Scientist: The target is the excisionase of Paraburkholderia saeva: MSLNFRPVVWVTVEKAAELTGRSMDSFNHLVRDGRLVEGKHWKWSPDNRRHINLEAYDEWVETSSSKGSTRGRRPSMSAPTANE

The starting design is an 88-residue minibinder: PHLNYAGYKSDSEFARAVRRYWDEGMLSKQEAGNYASEVAEVSDDPDDHRLMLEVAREIDNPNVIARLERAIRKAERKLAARALAAHQ

In silico complex, binder last:
Amino acid sequence: MSLNFRPVVWVTVEKAAELTGRSMDSFNHLVRDGRLVEGKHWKWSPDNRRHINLEAYDEWVETSSSKGSTRGRRPSMSAPTANE
Amino acid sequence: PHLNYAGYKSDSEFARAVRRYWDEGMLSKQEAGNYASEVAEVSDDPDDHRLMLEVAREIDNPNVIARLERAIRKAERKLAARALAAHQ
Repeated sequence: MSLNFRPVVWVTVEKAAELTGRSMDSFNHLVRDGRLVEGKHWKWSPDNRRHINLEAYDEWVETSSSKGSTRGRRPSMSAPTANE
Repeated sequence: PHLNYAGYKSDSEFARAVRRYWDEGMLSKQEAGNYASEVAEVSDDPDDHRLMLEVAREIDNPNVIARLERAIRKAERKLAARALAAHQ
């Protein structure tokens, strides 16, 4: 049996919370605040359940909170330059 | 159309927008079910839940109906429990 022949990318919010250690309520707040983007970090399944893209979420954890900035672009405070 | 949750100041404003867009024929049944389910997950206001329950019944989606009925009962139980706890 292969345990990793197909990675699991989309999981329910409940499973995502279990796997990441973040609460379901915390995920809902990220979505509500626009920090996670529909279509990229999360989507609705056909049976009307929110799913998280674990790969996109991991990438999100690695970035700064500024718009698409990479580290070292500006001294800090990338918000003044990044709001395009 | 995509309704962006971050574009609304409150869960109630979002819920009313979902109701309005559904009434105007702007949402598919899938979209309306998604948004009603979102309100069930994020709103604590049973009035928002009741508004979305109407939508869920109109789209005839038993899973979303059950979720909203459960959310309403949970909110009402919380209110009853608070009333009992406040009785000293």

How does it sit?

Colleague: All structures and binding effects here come from prediction, not laboratory tests. The binder's second helix lies across the target's Trp44, with acidic side chains reaching target Arg50. Several binder residues hydrogen-bond to target Asn48, while the first helix and the loop before it meet target Arg32.

Scientist: Each candidate mutates the parent, the best design so far. Binder Ser37 touches target Trp44 and hydrogen-bonds to the backbone of Asn48, a residue that binder Asn61 also bonds to. Does S37N with N61M leave predicted binding unchanged?

Colleague: No, it goes down. No reliable pose emerges, but the mutations may disturb the hydrogen bonds around Asn48.

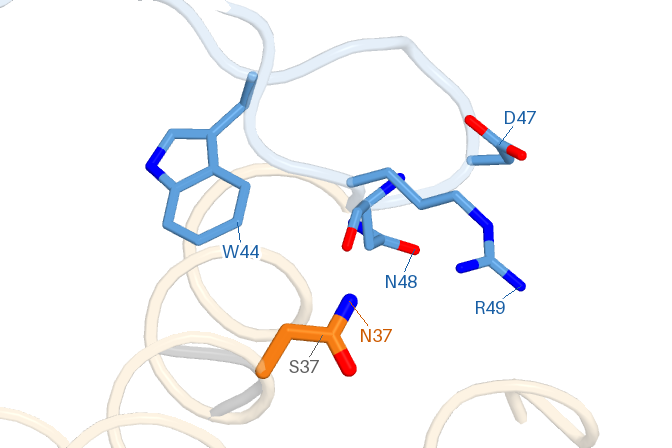
S37N overlaid on the parent's pose near target Trp44 and Asn48, with the old side chain gray, the new one orange and target residues blue. Dashes in these pictures mark polar contacts in a single prediction; the description keeps to bonds found in a majority of the models.

Scientist: Binder Asp11 forms a salt bridge with target Arg32, and binder Arg67, in the fourth helix, bonds to the target backbone at Asp47 and Asn48. Is D11Y with R67K predicted to strengthen or weaken binding?

Colleague: Weaken it, with the new contacts uncertain. Tyrosine lacks the negative charge and lysine lacks arginine's broad hydrogen-bonding head, so either could be responsible.

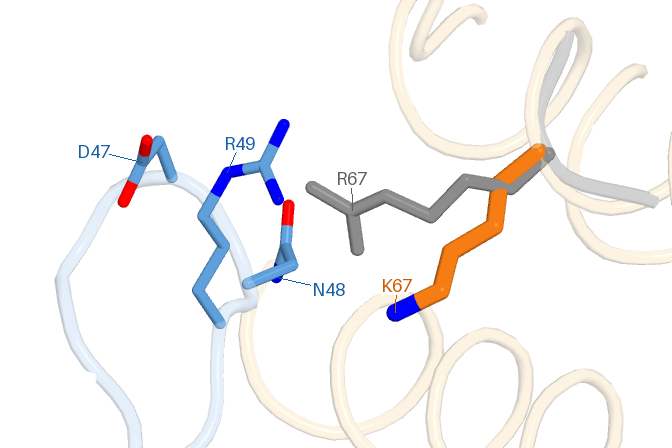
R67K overlaid near target Asp47, Asn48 and Arg49.

Scientist: Binder Ser37 and Glu38 both lie against target Trp44, and Glu38 pairs with target Arg50. Does S37T with E38D improve the fit?

Colleague: No, modelled binding worsens, and the placement is unclear. Threonine's branch may crowd the site, or the shorter aspartate may fall short of Arg50.

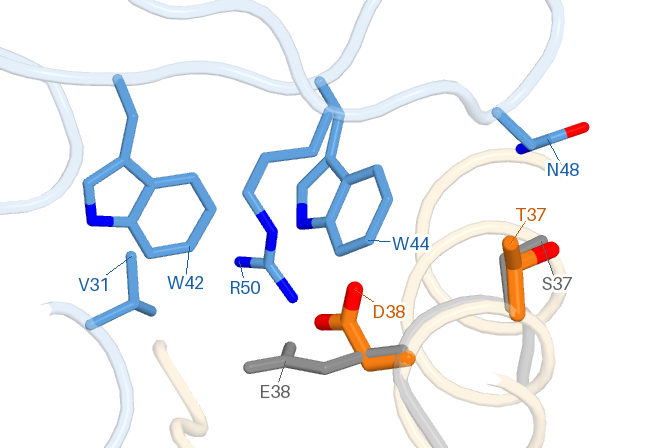
S37T and E38D overlaid near target Trp44, Asn48 and Arg50.

Scientist: Do P1Q, E38Q and R67K together tend to improve or spoil binding? Binder Pro1 has no steady contact, while the others meet the target at Trp44 and Arg50, and at Asp47 and Asn48, respectively.

Colleague: They are predicted to spoil it, leaving no dependable pose. Neutralizing Arg50's partner is a plausible cause, though R67K could contribute.

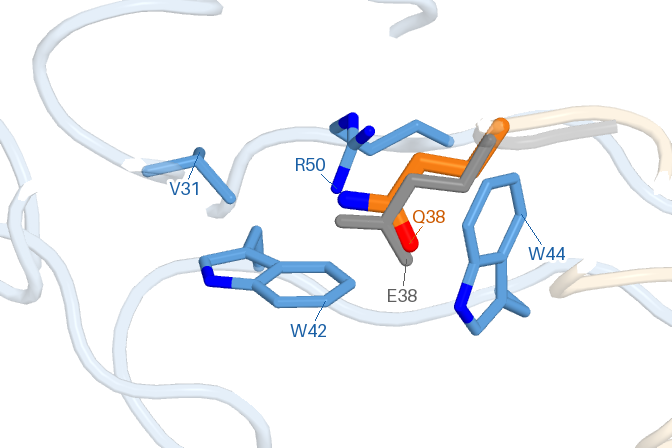
E38Q overlaid near target Trp44 and Arg50.

Scientist: Binder Glu41, on the second helix, also pairs with target Arg50. Does E41R, with R67K again at the backbone contact, leave binding unchanged?

Colleague: No, predicted binding drops. The geometry is unresolved, but an arginine facing Arg50 may be repelled. R67K appears in several losing candidates, though never alone.

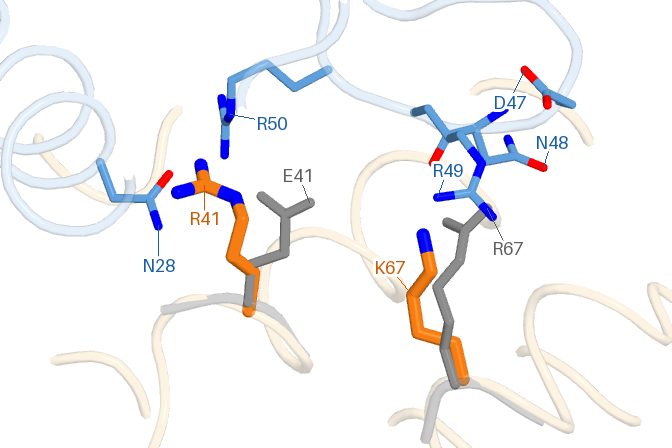
E41R and R67K overlaid near target Asn48, Arg49 and Arg50.

Scientist: L3F changes a binder loop residue with no steady contact, and E41L replaces that same partner of target Arg50. Is binding predicted to strengthen or weaken?

Colleague: Strengthen, and this candidate becomes the parent. Binder Leu41 nestles against target Asn28, Trp44 and Arg50, while Phe3 finds no lasting partner. The pose shifts, and binder Gln30 loses its backbone hydrogen bond to target Asn48. Nonpolar packing may suit this spot better than a salt bridge, although the mutations are not separated.

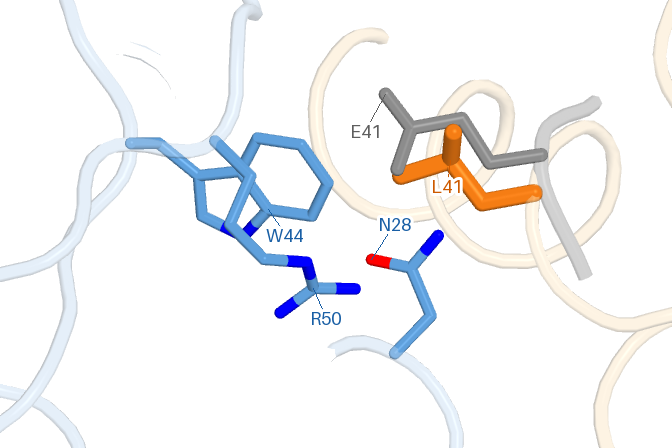
E41L beside target Asn28, Trp44 and Arg50.

Scientist: Binder Gly33 grazes target Asn48, and binder Val64 rests against it. Does G33S with V64A improve complementarity?

Colleague: No, predicted binding is far worse, with no trustworthy pose. Serine may crowd Asn48, while alanine may withdraw support from it.

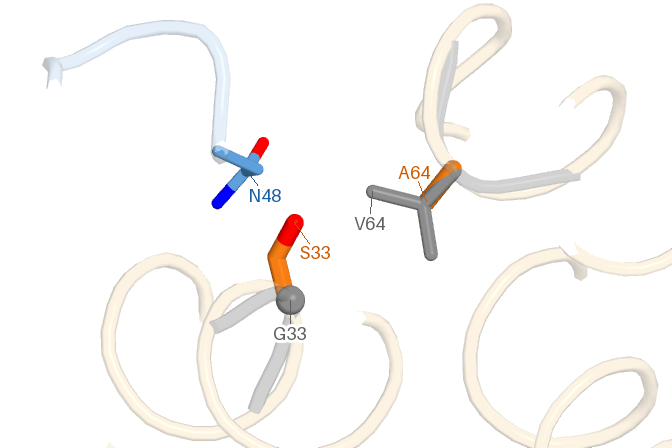
G33S and V64A overlaid around target Asn48.

Scientist: Binder Tyr5 leans on target Arg32, whereas binder Glu31 and Val55, both in helices, make no steady contact. Do Y5R, E31D and V55I tend to improve or spoil binding?

Colleague: They improve it in the prediction, and all are carried forward. Arg5 still leans on Arg32 despite their like charges, and Asp31 and Ile55 gain no contact. The pose shifts and binder Gln30 regains its backbone bond to target Asn48, which may help, but no single mutation can be credited.

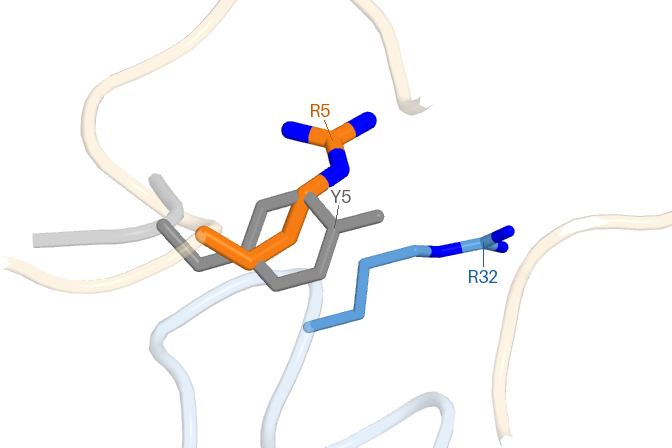
Y5R beside target Arg32, with the old binder laid onto the new pose.

Scientist: In this parent, Phe3 has no steady partner and Leu41 touches target Asn28 and Trp44. Does F3H with L41A leave binding unchanged?

Colleague: No, computed binding falls sharply. The new contacts are uncertain, but alanine is probably too small to cover leucine's patch.

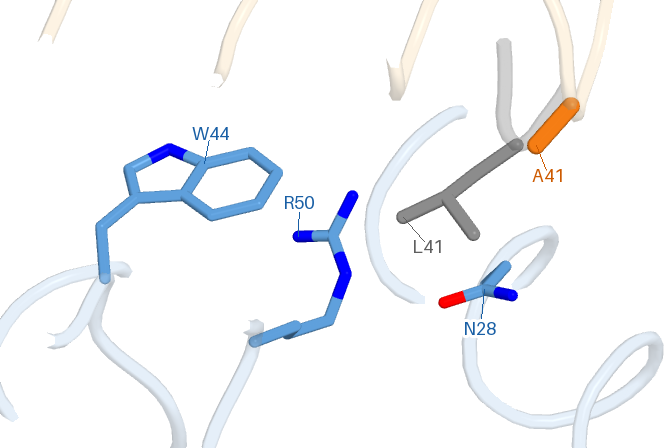
L41A overlaid near target Asn28, Trp44 and Arg50.

Scientist: Binder Asn4 makes no steady contact, Ser37 touches target Trp44, and Arg67 bonds to target Asn48's backbone. Are N4D, S37T and R67W predicted to strengthen or weaken binding?

Colleague: Weaken it greatly, with no settled pose. Tryptophan probably cannot reproduce arginine's bonding, and threonine may again be too bulky.

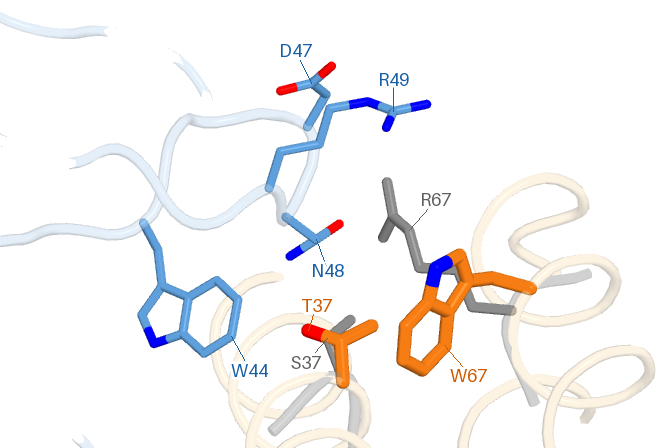
S37T and R67W overlaid near target Trp44, Asn48 and Arg49.

Scientist: Does P1A with R5M improve the fit? Binder Pro1 has no lasting contact, and Arg5 sits against target Arg32.

Colleague: No, predicted binding is about the same, so the parent stays. Met5 touches Arg32 without the like charge, and binder Ala6 gains a backbone hydrogen bond with Arg32 and contact with target Asp33. Those additions bring no evident benefit.

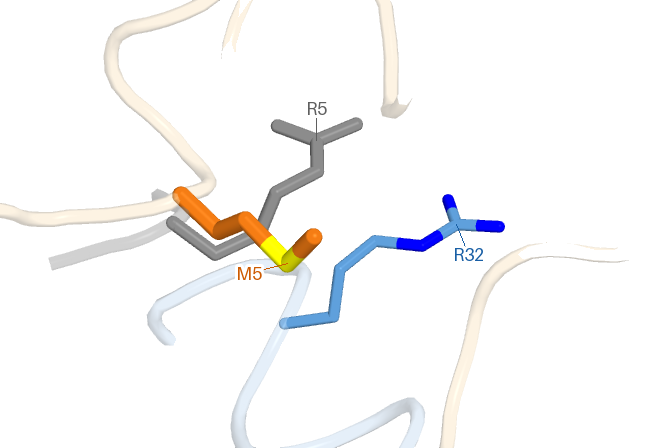
R5M beside target Arg32.

Scientist: Binder Glu13, in the first helix, lacks a steady partner, while Glu38 meets target Trp44 and Arg50. Does E13F with E38Q tend to improve or spoil binding?

Colleague: It is predicted to spoil it badly, and the pose is unreliable. Losing the charge opposite Arg50 is again a likely cause, though E13F may contribute.

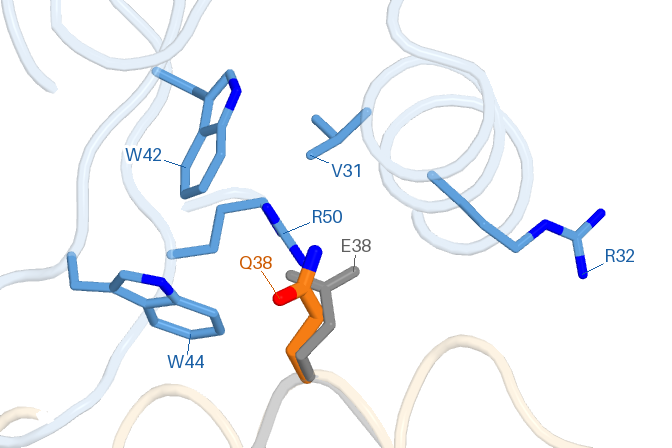
E38Q overlaid near target Trp42, Trp44 and Arg50.

Scientist: In the binder's opening loop, Arg5 touches target Arg32 and Gly7 has no steady contact. Does R5L with G7Q leave binding unchanged?

Colleague: Yes, predicted binding is essentially unchanged, and the parent is kept. Leu5 rests on Arg32, and Gln7 finds no lasting partner. Position 5 seems to accept various long side chains, charged or not.

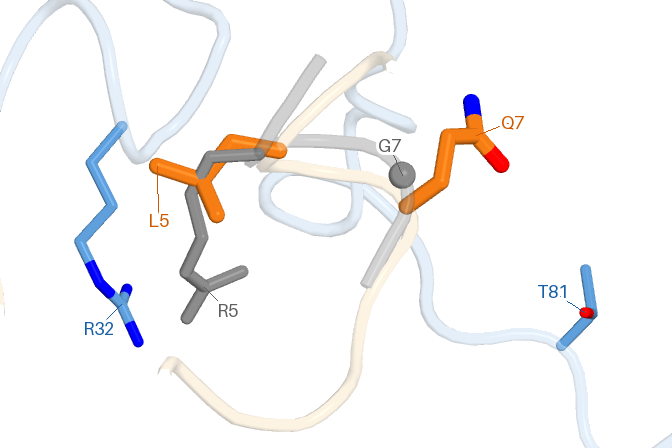
R5L and G7Q with target Arg32 and Thr81.

Scientist: Neither Phe3 nor Tyr8 in that loop touches the target steadily. Is F3L with Y8F predicted to strengthen or weaken binding?

Colleague: Weaken it severely, leaving no clear pose. The contacts do not explain this.

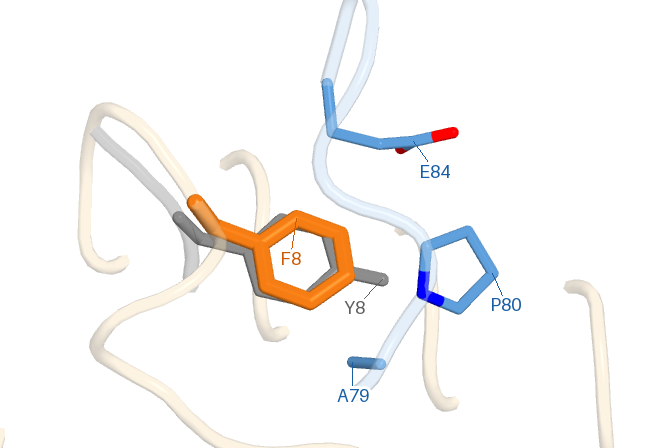
Y8F overlaid with target Ala79, Pro80 and Glu84.

Scientist: Binder Met26 is another loop residue without steady contact. Does F3L with M26L improve the interface?

Colleague: Yes, predicted binding improves greatly, making this the parent. Neither leucine contacts the target steadily, but binder His2 gains a hydrogen bond to the target's Glu38. The effect may be indirect, through the binder's own shape. It also suggests that F3L alone does not account for the previous loss.

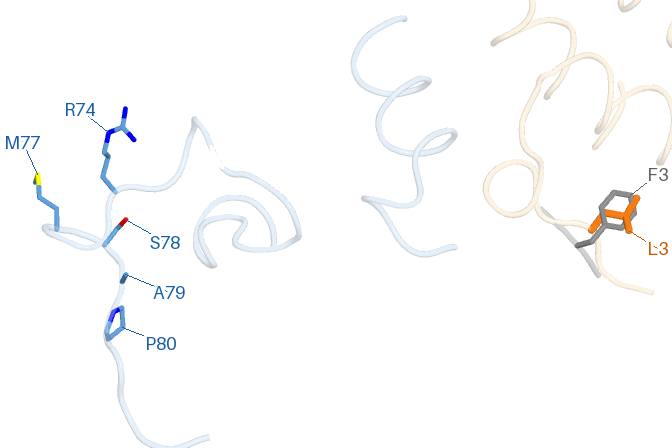
F3L with target Arg74, Met77 and Pro80.

Scientist: Binder Asn34 and Glu38 lie on target Trp44, bonding to target Asn48 and Arg50 respectively. Does N34R with E38W tend to improve or spoil binding?

Colleague: It is expected to spoil it substantially. No pose is dependable, but these large replacements probably crowd Trp44 and sacrifice the polar pairings.

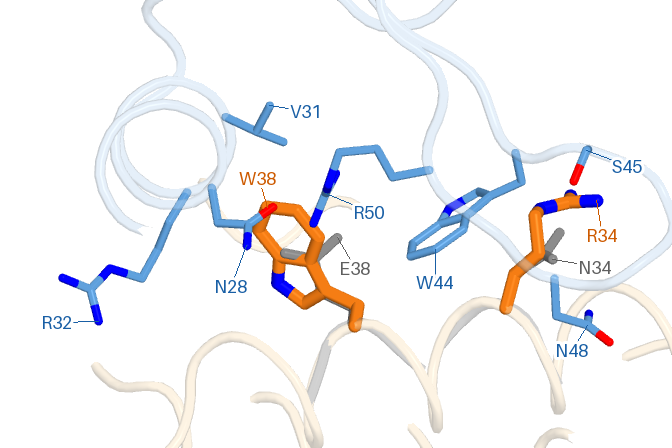
N34R and E38W overlaid near target Trp44, Asn48 and Arg50.

Scientist: Binder Ala6 brushes the target from Val31 to Gly34, and Asp11 pairs with target Arg32. Does A6N with D11A leave binding unchanged?

Colleague: No, modelled binding drops steeply, with the placement uncertain. Both candidates that remove Asp11 lose, suggesting its salt bridge matters, although neither isolates it.

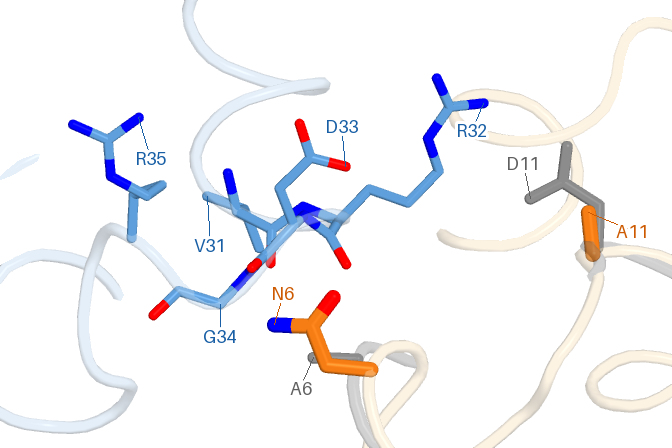
A6N and D11A overlaid near target Val31, Arg32 and Asp33.

Scientist: Binder Asn34 meets target Trp44 and Asn48, and Leu41 covers target Asn28, Trp44 and Arg50. Is N34Q with L41Q predicted to strengthen or weaken binding?

Colleague: Weaken it greatly, without a reliable pose. The extra length at 34 may misplace the hydrogen bond, and a polar amide at 41 may pack less well than leucine.

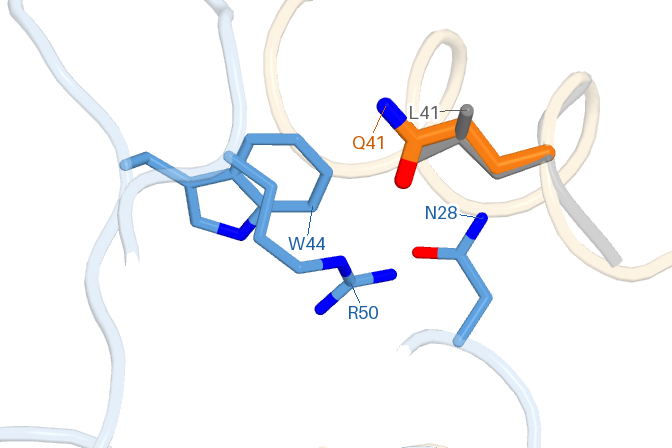
L41Q overlaid near target Asn28, Trp44 and Arg50.

Scientist: Which design is best overall?

Colleague: The one carrying Y5R, M26L, E31D, E41L and V55I, with position 3 back at leucine. Its predicted binding is far better than the start's, and its interface is modelled with confidence.

Its sequence is: PHLNRAGYKSDSEFARAVRRYWDEGLLSKQDAGNYASEVALVSDDPDDHRLMLEIAREIDNPNVIARLERAIRKAERKLAARALAAHQ

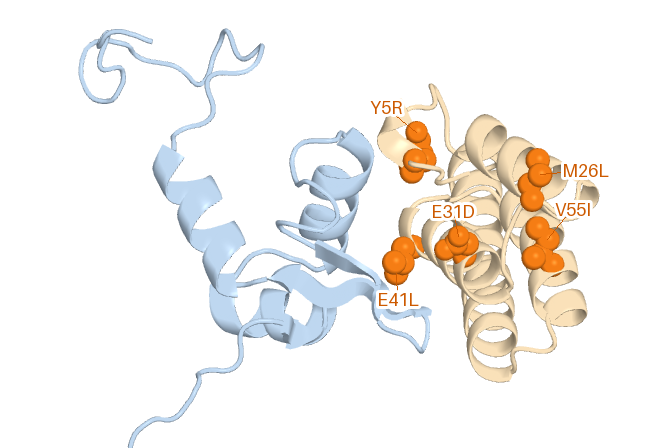
The final complex, with the target pale blue, the binder pale orange and side chains that differ from the start as orange spheres.

Scientist: What does this target want from a binder?

Colleague: The predictions favor a helix fitted closely over target Trp44, with asparagine at binder position 34, a small serine at 37, glutamate at 38 reaching target Arg50, and a nonpolar leucine at 41. Around target Asn48, they favor keeping binder Gln30, Asn61 and Arg67 for hydrogen bonds, with Gly33 and Val64 for a snug fit. Target Arg32 appears to want an acidic partner at binder position 11 and a long side chain at 5, where arginine, methionine and leucine fare alike.

They disfavor candidates that enlarge binder residues 33, 34 or 37, shorten or neutralize 38, make 41 small or polar, or replace Asp11 or Arg67. These preferences are inferred from combined mutations. Loop positions without steady contacts also deserve care, since changes there can move predicted binding greatly in either direction.